Mutating a nanobody against a T5p118-like protein from Xenorhabdus bovienii

The target is a protein from Xenorhabdus bovienii annotated as similar to T5p118 of bacteriophage T5, and the sequence used here may be one domain of it.

Target sequence: MITQGKLKNLLSYNPDSGEFYWNESKNNQLKAGDKAGWINGEGYINIEIEGMCYKSHRLAWLYMYGYTPKIIDHINRIRNDNRIINLRECDFSENARNRKIQINNKSGRVLNS

The site combines helix residues (K8, N9, W61, Y63, M64, Y65, I84, I85), strand residues (L11, S12, Y13, N14, Y21, E89) and loop residues (P15, D16, N23, E24, A32, G33, Y67). The binder is a 123-residue nanobody, numbered sequentially along its chain rather than by an antibody scheme.

Starting nanobody: QVQLVESGGGLAKPGGSLRLSCVATGTTYDINVMGWYRQAPGKDRELVAEIFINGFARYADSVKGRFTISRDDAKNAVYLQMSDLKSEDTAVYYCNIIIVKRRGGEVTVDTYWGQGTRVTVSS

Computed backbone of the complex, before any changes:
């Protein structure tokens, strides 16, 4: 599992374009500043980091928010559009478990499990 | 309100140098990405260089080795040192900044553009 800190050390993410770029050259085929990743057969962008393959939209979330939700959806349903504003957490729901209280208000009263 | 003020454009001869400056005012947020784009007549706007808050900079292939981008976060400024200018560098250059705001678990991305400063490279 890659950490946010290691991710930021290896790659830079432009949240307006949704693209990741390598911070340093790794070999003759991967140069500093190159776009990271490729589109897989399902339309997602994959990025290989140190032998492990990741989905770019999940890395974008980790980069921007510092954690990784169970499910991250593309709002416009275009799977290679990884601008952070096009991503949403679908970690459930969770809300369903214990928030009976009023929600308070909504803002500071939600507890994570 | 956020405003970007560009300066440093003008006329240069081939092989010459110019330094573009852009200062952002009207925000207290950290600026995540600062950059320069350019648009020549009849062409689409293209990235020239951008620099991330961690100091990483990337460049269009056509300017690598000739242009250097830098940022001064104390002044909210971004600079483009342009050297070995060529006629194909003639364009209007636009400053661009990207501010990411985090409030209550939400993230918004605000993108701002300058008005442009003209660079002309001709003999």
């Amino acid at each position: 599992m890659i950490t946010q800190g290691k991710l930021k050390n290896l790659l830079s993410y432009n949240p307006d374009s949704g693209e990741f770029y390598w911070n340093e050259s790794k070999n003759n085929q991967l140069k500093a500043g190159d776009k990271a990743g490729w589109i897989n057969g399902e339309g997602y962008i994959n990025i290989e980091i140190e032998g492990m393959c990741y989905k770019s939209h999940r890395l974008a979330w980790l980069y921007m928010y510092g954690y990784t939700p169970k499910i991250i959806d593309h709002i416009n349903r275009i799977r290679n559009d990884n601008r952070i504003i096009n991503l949403r957490e679908c970690d459930f729901s969770e809300n369903a478990r214990n928030r009976k209280i009023q929600i308070n208000n909504k803002s500071g009263r939600v507890l994570n499990s | 309100q956020v405003q970007l003020v560009e300066s440093g454009g003008g006329l240069a001869k081939p092989g010459g140098s110019l330094r573009l400056s852009c200062v952002a005012t009207g925000t207290t947020y950290d600026i995540n990405v600062m950059g320069w784009y350019r648009q020549a007549p009849g062409k689409d706007r293209e990235l020239v260089a951008e620099i991330f808050i961690n100091g990483f900079a990337r460049y269009a292939d056509s300017v690598k080795g000739r242009f250097t981008i830098s940022r001064d976060d104390a002044k909210n400024a971004v600079y483009l040192q342009m050297s070995d200018l060529k006629s194909e560098d003639t364009a209007v250059y636009y400053c661009n900044i990207i501010i990411v705001k985090r409030r209550g678990g939400e993230v918004t991305v605000d993108t701002y553009w300058g008005q442009g400063t003209r660079v002309t490279v001709s003999s």

Every structure and outcome here is computed, and none comes from measurement. At the start, the binder's CDR2 meets the target around S12 to N14 and Y21 to N23, while CDR3 reaches P15, D16, M64, Y65, I84 and I85. Each mutant is built on, and compared with, the current lead, meaning the best design so far. All mutations are in the binder.

V33E is written V33->E here, and the first mutant, V33->E + N54->D, is expected to reduce affinity sharply. V33 in CDR1 only grazes target N14 and P15, and N54 in CDR2 lies loosely beside target K8, S12 and N23. The mutant has no reliable binding pose. Two new carboxylates at the interface may cost more to strip of water than they recover, even with K8 nearby, but their effects cannot be separated. The starting design remains the current lead.

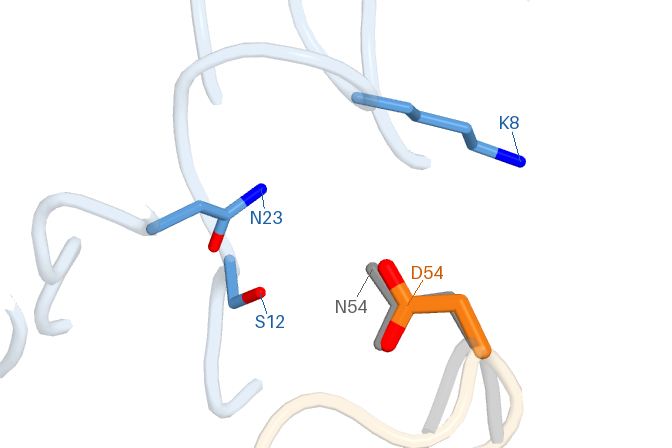
N54->D laid onto the earlier pose near target K8, S12 and N23, with the old side chain gray, the new one orange and target residues blue. These views use one predicted model apiece and draw its polar contacts as dashes; the description keeps to bonds found in a majority of the models.

With E50->R + F52->L, predicted affinity falls steeply. In CDR2, E50 hydrogen bonds to target N14 and F52 rests against target S12, Y13 and N14. One mutation reverses a charge and the other trades a flat ring for a smaller branched group. Either could undermine the hold on this strand, and no dependable pose emerges.

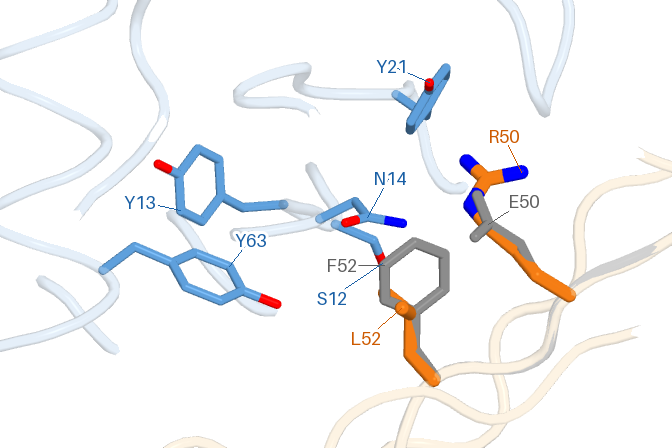
E50->R and F52->L laid onto the earlier pose, with target S12, Y13, N14, Y21 and Y63.

For R102->M + T111->K, both in CDR3, the predicted effect is positive. R102 hydrogen bonds to the backbone of target M64, whereas M102 lies against M64 and Y65, nonpolar neighbors that suit its flexible side chain. T111 hydrogen bonds to target D16, and K111 both leans on D16 and forms a salt bridge with it. Binder V109 also gains contact with D16, while V107 loses its packing with target Y65. Either mutation could account for the gain, and both go into the current lead.

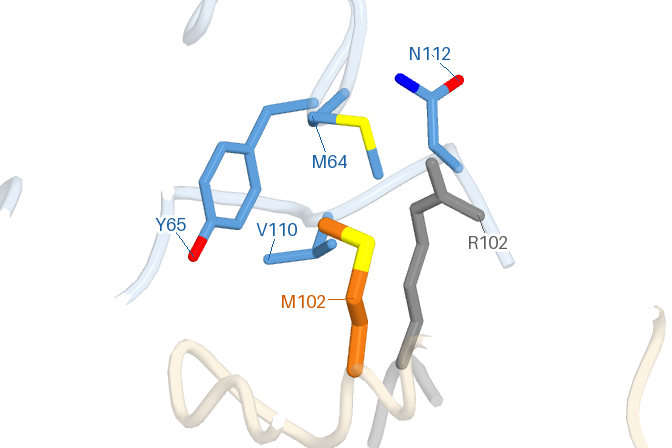
R102->M with target M64, Y65, V110 and N112.

F52->K + F56->T is expected to reduce affinity by a wide margin. In the current lead, F52 covers target S12, Y13, N14 and Y21, and F56, also in CDR2, covers target S12, W22, N23 and G33. The mutant cannot be placed with confidence. A thin charged chain and a short polar one probably fail to replace the broad surface of the rings.

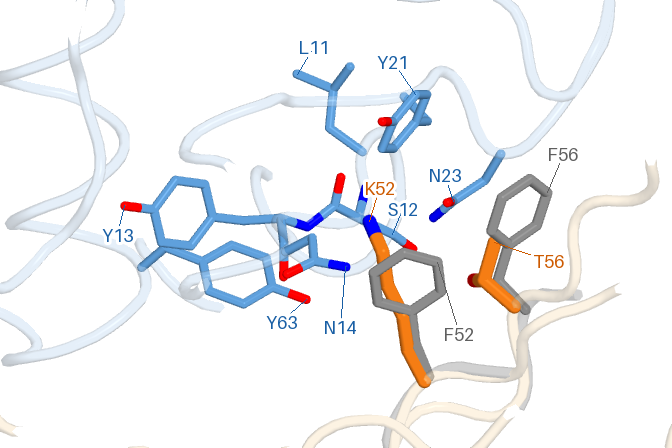
F52->K and F56->T laid onto the earlier pose, with target L11, S12, Y13, N14, Y21 and N23.

The predicted effect of F52->R + N54->D is strongly negative. Binder N54 by now hydrogen bonds to target S12 and to the backbone of K8. An asparagine amide can donate hydrogen bonds, which a charged aspartate cannot, and arginine puts a charge where the F52 ring meets the target strand. Both are plausible causes, with no trustworthy pose to decide between them.

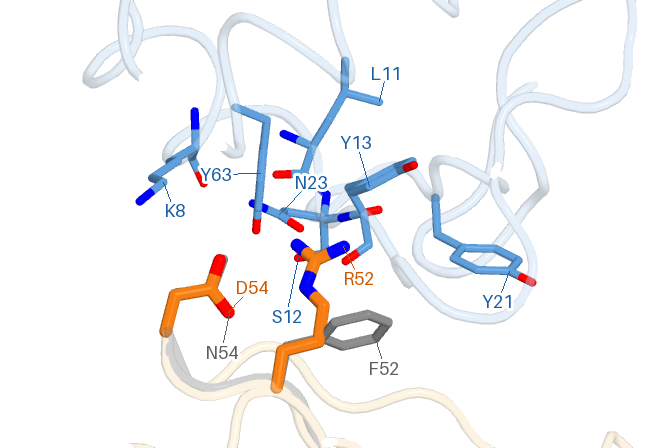
F52->R and N54->D laid onto the earlier pose, with target K8, L11, S12, Y13, Y21 and N23.

Predicted affinity falls with R58->K. This CDR2 residue lies against target Y21 both before and after, so the contacts do not explain the loss. Since the charge is kept, the inference is that shape matters: the flat guanidinium of arginine may suit a tyrosine ring better than the small amine of lysine. R58 stays.

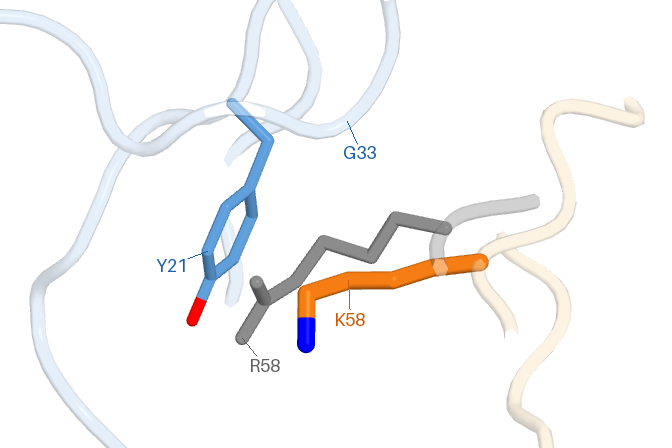
R58->K beside target Y21 and G33.

V33->T + F56->Y is expected to enhance affinity. Each mutation introduces a hydroxyl with little change of shape. T33 brushes target N14 and P15 as valine does, and now Y13 too. Y56 keeps contact with target N23, gives up S12, W22 and G33, and hydrogen bonds to E24. Nearby, binder N32 settles against target P15. Hydroxyls may suit these fairly polar surroundings, though neither mutation can take the credit alone. Both are carried into the current lead.

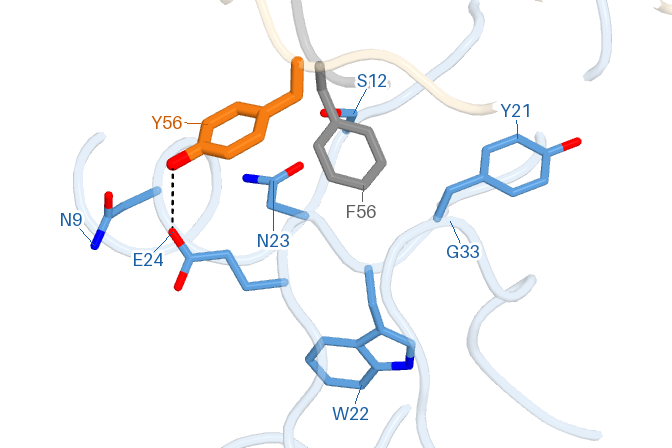
F56->Y with target S12, Y21, W22, N23, E24 and G33.

With Y56->S + R58->W, predicted affinity drops a long way. In the current lead, Y56 engages target N23 and E24, while R58 hydrogen bonds to target Y21 and lies against Y21 and G33. The mutant adopts a different pose, with S56 hydrogen bonding to target N80 and W58 against target E19. Shrinking one side chain while enlarging its neighbor apparently spoils the original fit, and the new contacts do not compensate.

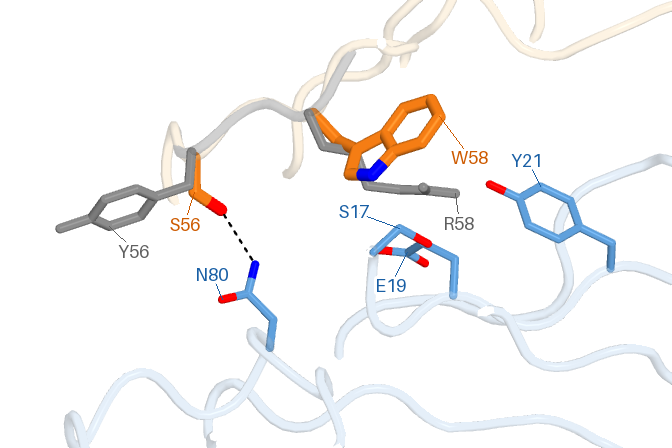
Y56->S and R58->W, with the old binder laid onto the new pose, near target S17, E19, Y21 and N80.

F52->Y + V109->K has a large negative predicted effect. Tyrosine keeps the ring at position 52, but its hydroxyl needs room and a partner. V109 in CDR3 touches target P15, D16 and I85, so a lysine there could meet an acid but would also bring charge to nonpolar neighbors. No convincing pose is found, and either mutation may be responsible.

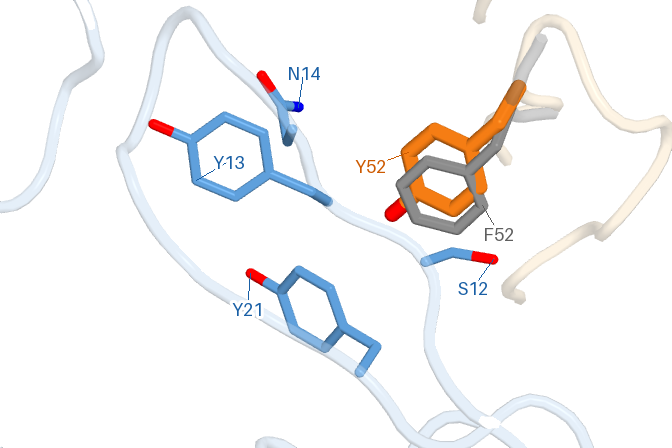
F52->Y laid onto the earlier pose, with target S12, Y13, N14 and Y21.

I98->P + E106->F, both in CDR3, is expected to reduce affinity greatly. P98 contacts target D16 just as isoleucine does, and position 106 has no lasting target contact in either form. Elsewhere, binder M102 loses target M64 and gains W61, and V109 loses P15 and I85. Binder V100 gains target I84, and N54 gains a hydrogen bond to the L11 backbone. Proline restricts the backbone and removes an amide hydrogen, so it may distort the base of CDR3, but the contacts give no clear cause.

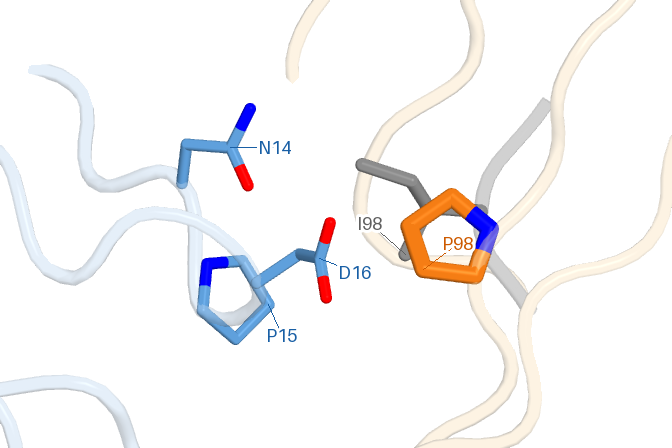
I98->P with target N14, P15 and D16.

For R58->L, the predicted effect is heavily negative, and this single mutation leaves no reliable pose. Leucine is shorter than arginine, uncharged and unable to make the side-chain hydrogen bond to target Y21. Together with the lysine result, this suggests that the spot beside Y21 and G33 calls for arginine's combination of reach, flatness and polarity.

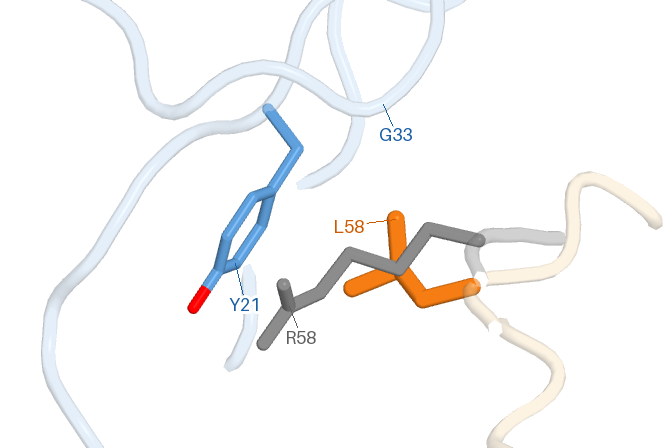
R58->L beside target Y21 and G33.

Predicted affinity falls markedly with F52->L + Y56->H. Leucine offers less flat surface to target S12, Y13, N14 and Y21, and histidine is shorter than the tyrosine that reaches target E24. The pose is too uncertain to yield contacts. Every mutant that replaces F52 is predicted to bind far more weakly, although each also carries a second mutation.

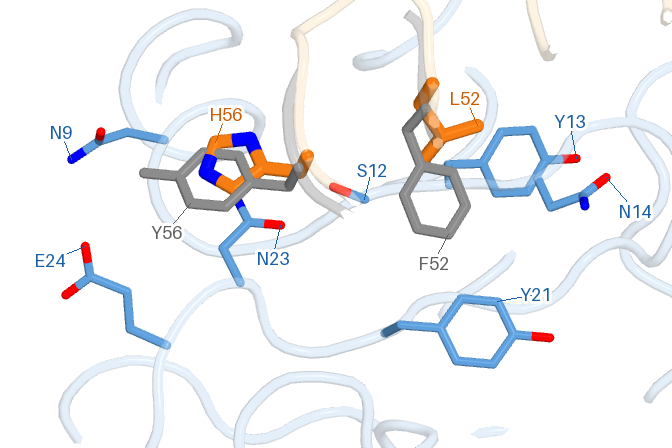
F52->L and Y56->H with target S12, Y13, N14, Y21, N23 and E24.

R58->M + T108->Y is expected to reduce affinity severely. Methionine keeps much of arginine's length but lacks its charge and hydrogen bond donors. T108 in CDR3 only skims target I85, and tyrosine adds considerable bulk there. The mutant finds no dependable pose. Losing R58 could be enough, given the leucine result, so little can be concluded about Y108.

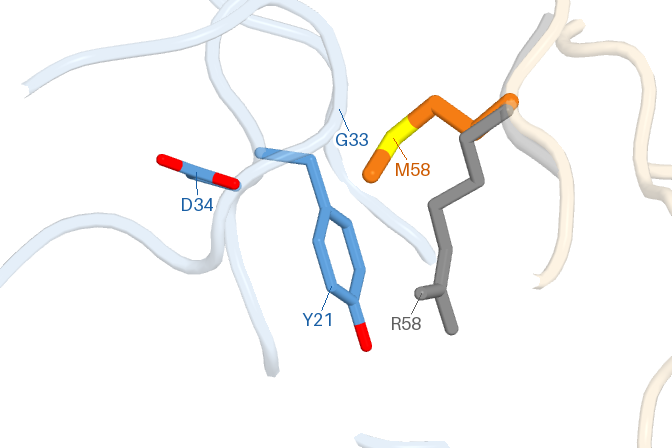
R58->M laid onto the earlier pose, with target Y21, G33 and D34.

K111->S leaves predicted affinity about unchanged. K111 lies against target D16 and forms a salt bridge with it, whereas S111 scarcely reaches it. The salt bridge therefore seems to add little overall, perhaps because water competes for both charges. The current lead keeps K111.

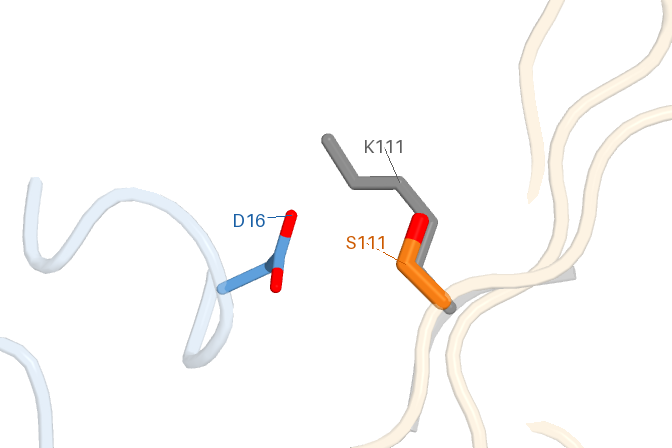
K111->S beside target D16.

With M102->R, predicted affinity rises. M102 lies against target M64 and Y65. R102 lies against W61 and Y65, hydrogen bonds to Y67 and forms a salt bridge with E89. Arginine seems suited to this spot because its stem can rest on aromatic rings while its tip reaches polar partners. In CDR2, I53 gains contact with target Y63, and N54 gains packing with K8 and a hydrogen bond to the L11 backbone. Binder V109 loses target P15 and I85. The mutation restores the starting residue, yet with different contacts, so its value may depend on the rest of the design. R102 joins the current lead.

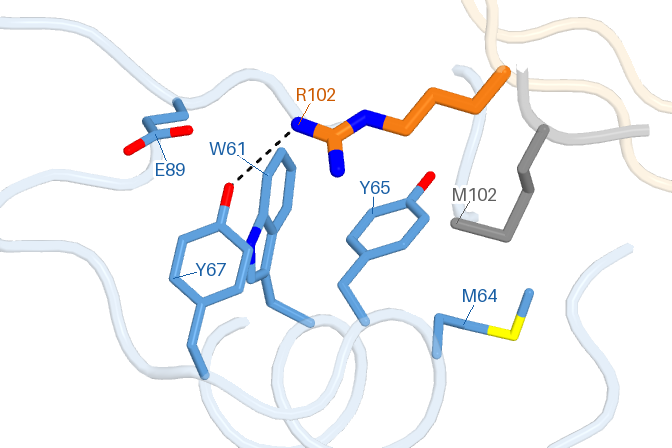
M102->R with target W61, M64, Y65, Y67 and E89.

The predicted effect of T33->V + Y56->F is negative and large. V33 presses against target N14, and F56 spreads over target S12, W22, N23 and G33, whereas Y56 in the current lead contacts only N23, with no steady bond to E24. Binder V100 also gains target I84. However, binder N32 loses target P15, I53 loses Y63, and N54 loses its packing with K8. More contact at the mutated positions thus comes with less at their neighbors, suggesting that one or both hydroxyls help seat CDR1 and CDR2. T33 and Y56 stay.

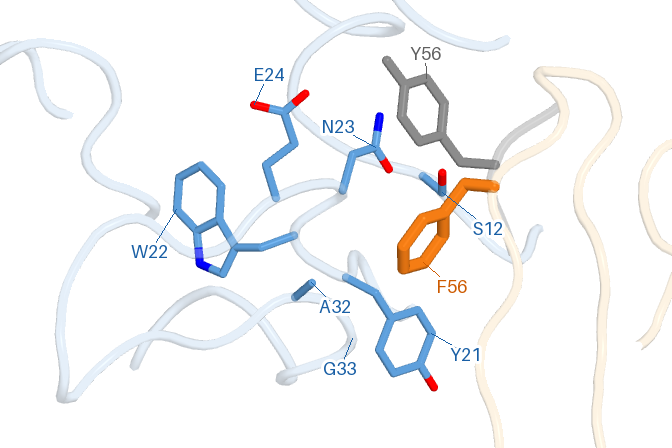
Y56->F with target S12, Y21, W22, N23, E24, A32 and G33.

N32->S is expected to reduce affinity. N32 in CDR1 rests against target P15, and the shorter serine hardly reaches it. Binder V100 gains contact with target I84, which apparently does not make up for the loss. N32 is kept.

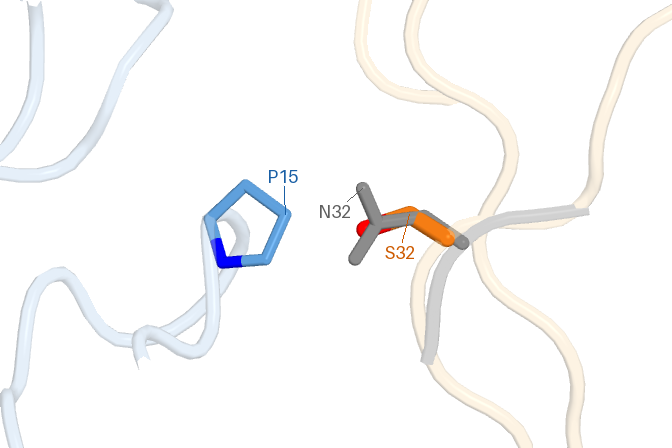
N32->S beside target P15, with the old binder laid onto the new pose.

The best design overall is the lead produced by M102->R, which differs from the start by V33->T + F56->Y + T111->K. Its predicted affinity is far higher than that of the starting nanobody, and its interface is modelled with confidence.

Final nanobody: QVQLVESGGGLAKPGGSLRLSCVATGTTYDINTMGWYRQAPGKDRELVAEIFINGYARYADSVKGRFTISRDDAKNAVYLQMSDLKSEDTAVYYCNIIIVKRRGGEVTVDKYWGQGTRVTVSS

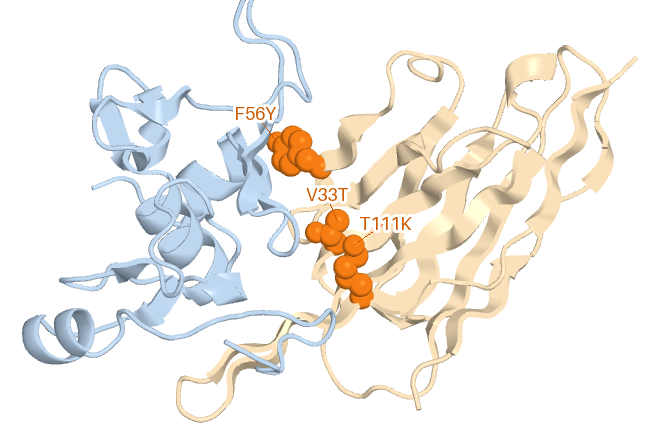
The whole final complex, with the target pale blue, the binder pale orange and side chains that differ from the start as orange spheres.

Against this target, the predictions favor a closely fitted CDR2. Binder R58 has the most direct support, lying against target Y21 and G33 and hydrogen bonding to Y21. F52 supplies a flat nonpolar ring over target S12, Y13, N14 and Y21. E50 hydrogen bonds to target N14, and the neutral amide of N54 sits in hydrogen bonding contact with target S12, Y63 and the K8 and L11 backbone. Those three binder positions are tested only in double mutants, so their individual importance is less certain. T33 and Y56 are favored as a pair over valine and phenylalanine, and position 32 prefers asparagine to serine for reaching target P15.

In CDR3, the predictions favor arginine at 102, spanning target W61, Y65, Y67 and E89. The nonpolar I98, V100, V107 and V109 cover target P15, D16, M64, I84 and I85, while position 111 accepts lysine or serine about equally. The predictions argue against replacing R58, even with lysine, and against shortening N32. With the caution due to paired mutations, they also disfavor replacing F52, removing the tyrosine at 56, reversing the charge at 50, adding acids at 33 or 54, and placing proline at 98 or lysine at 109.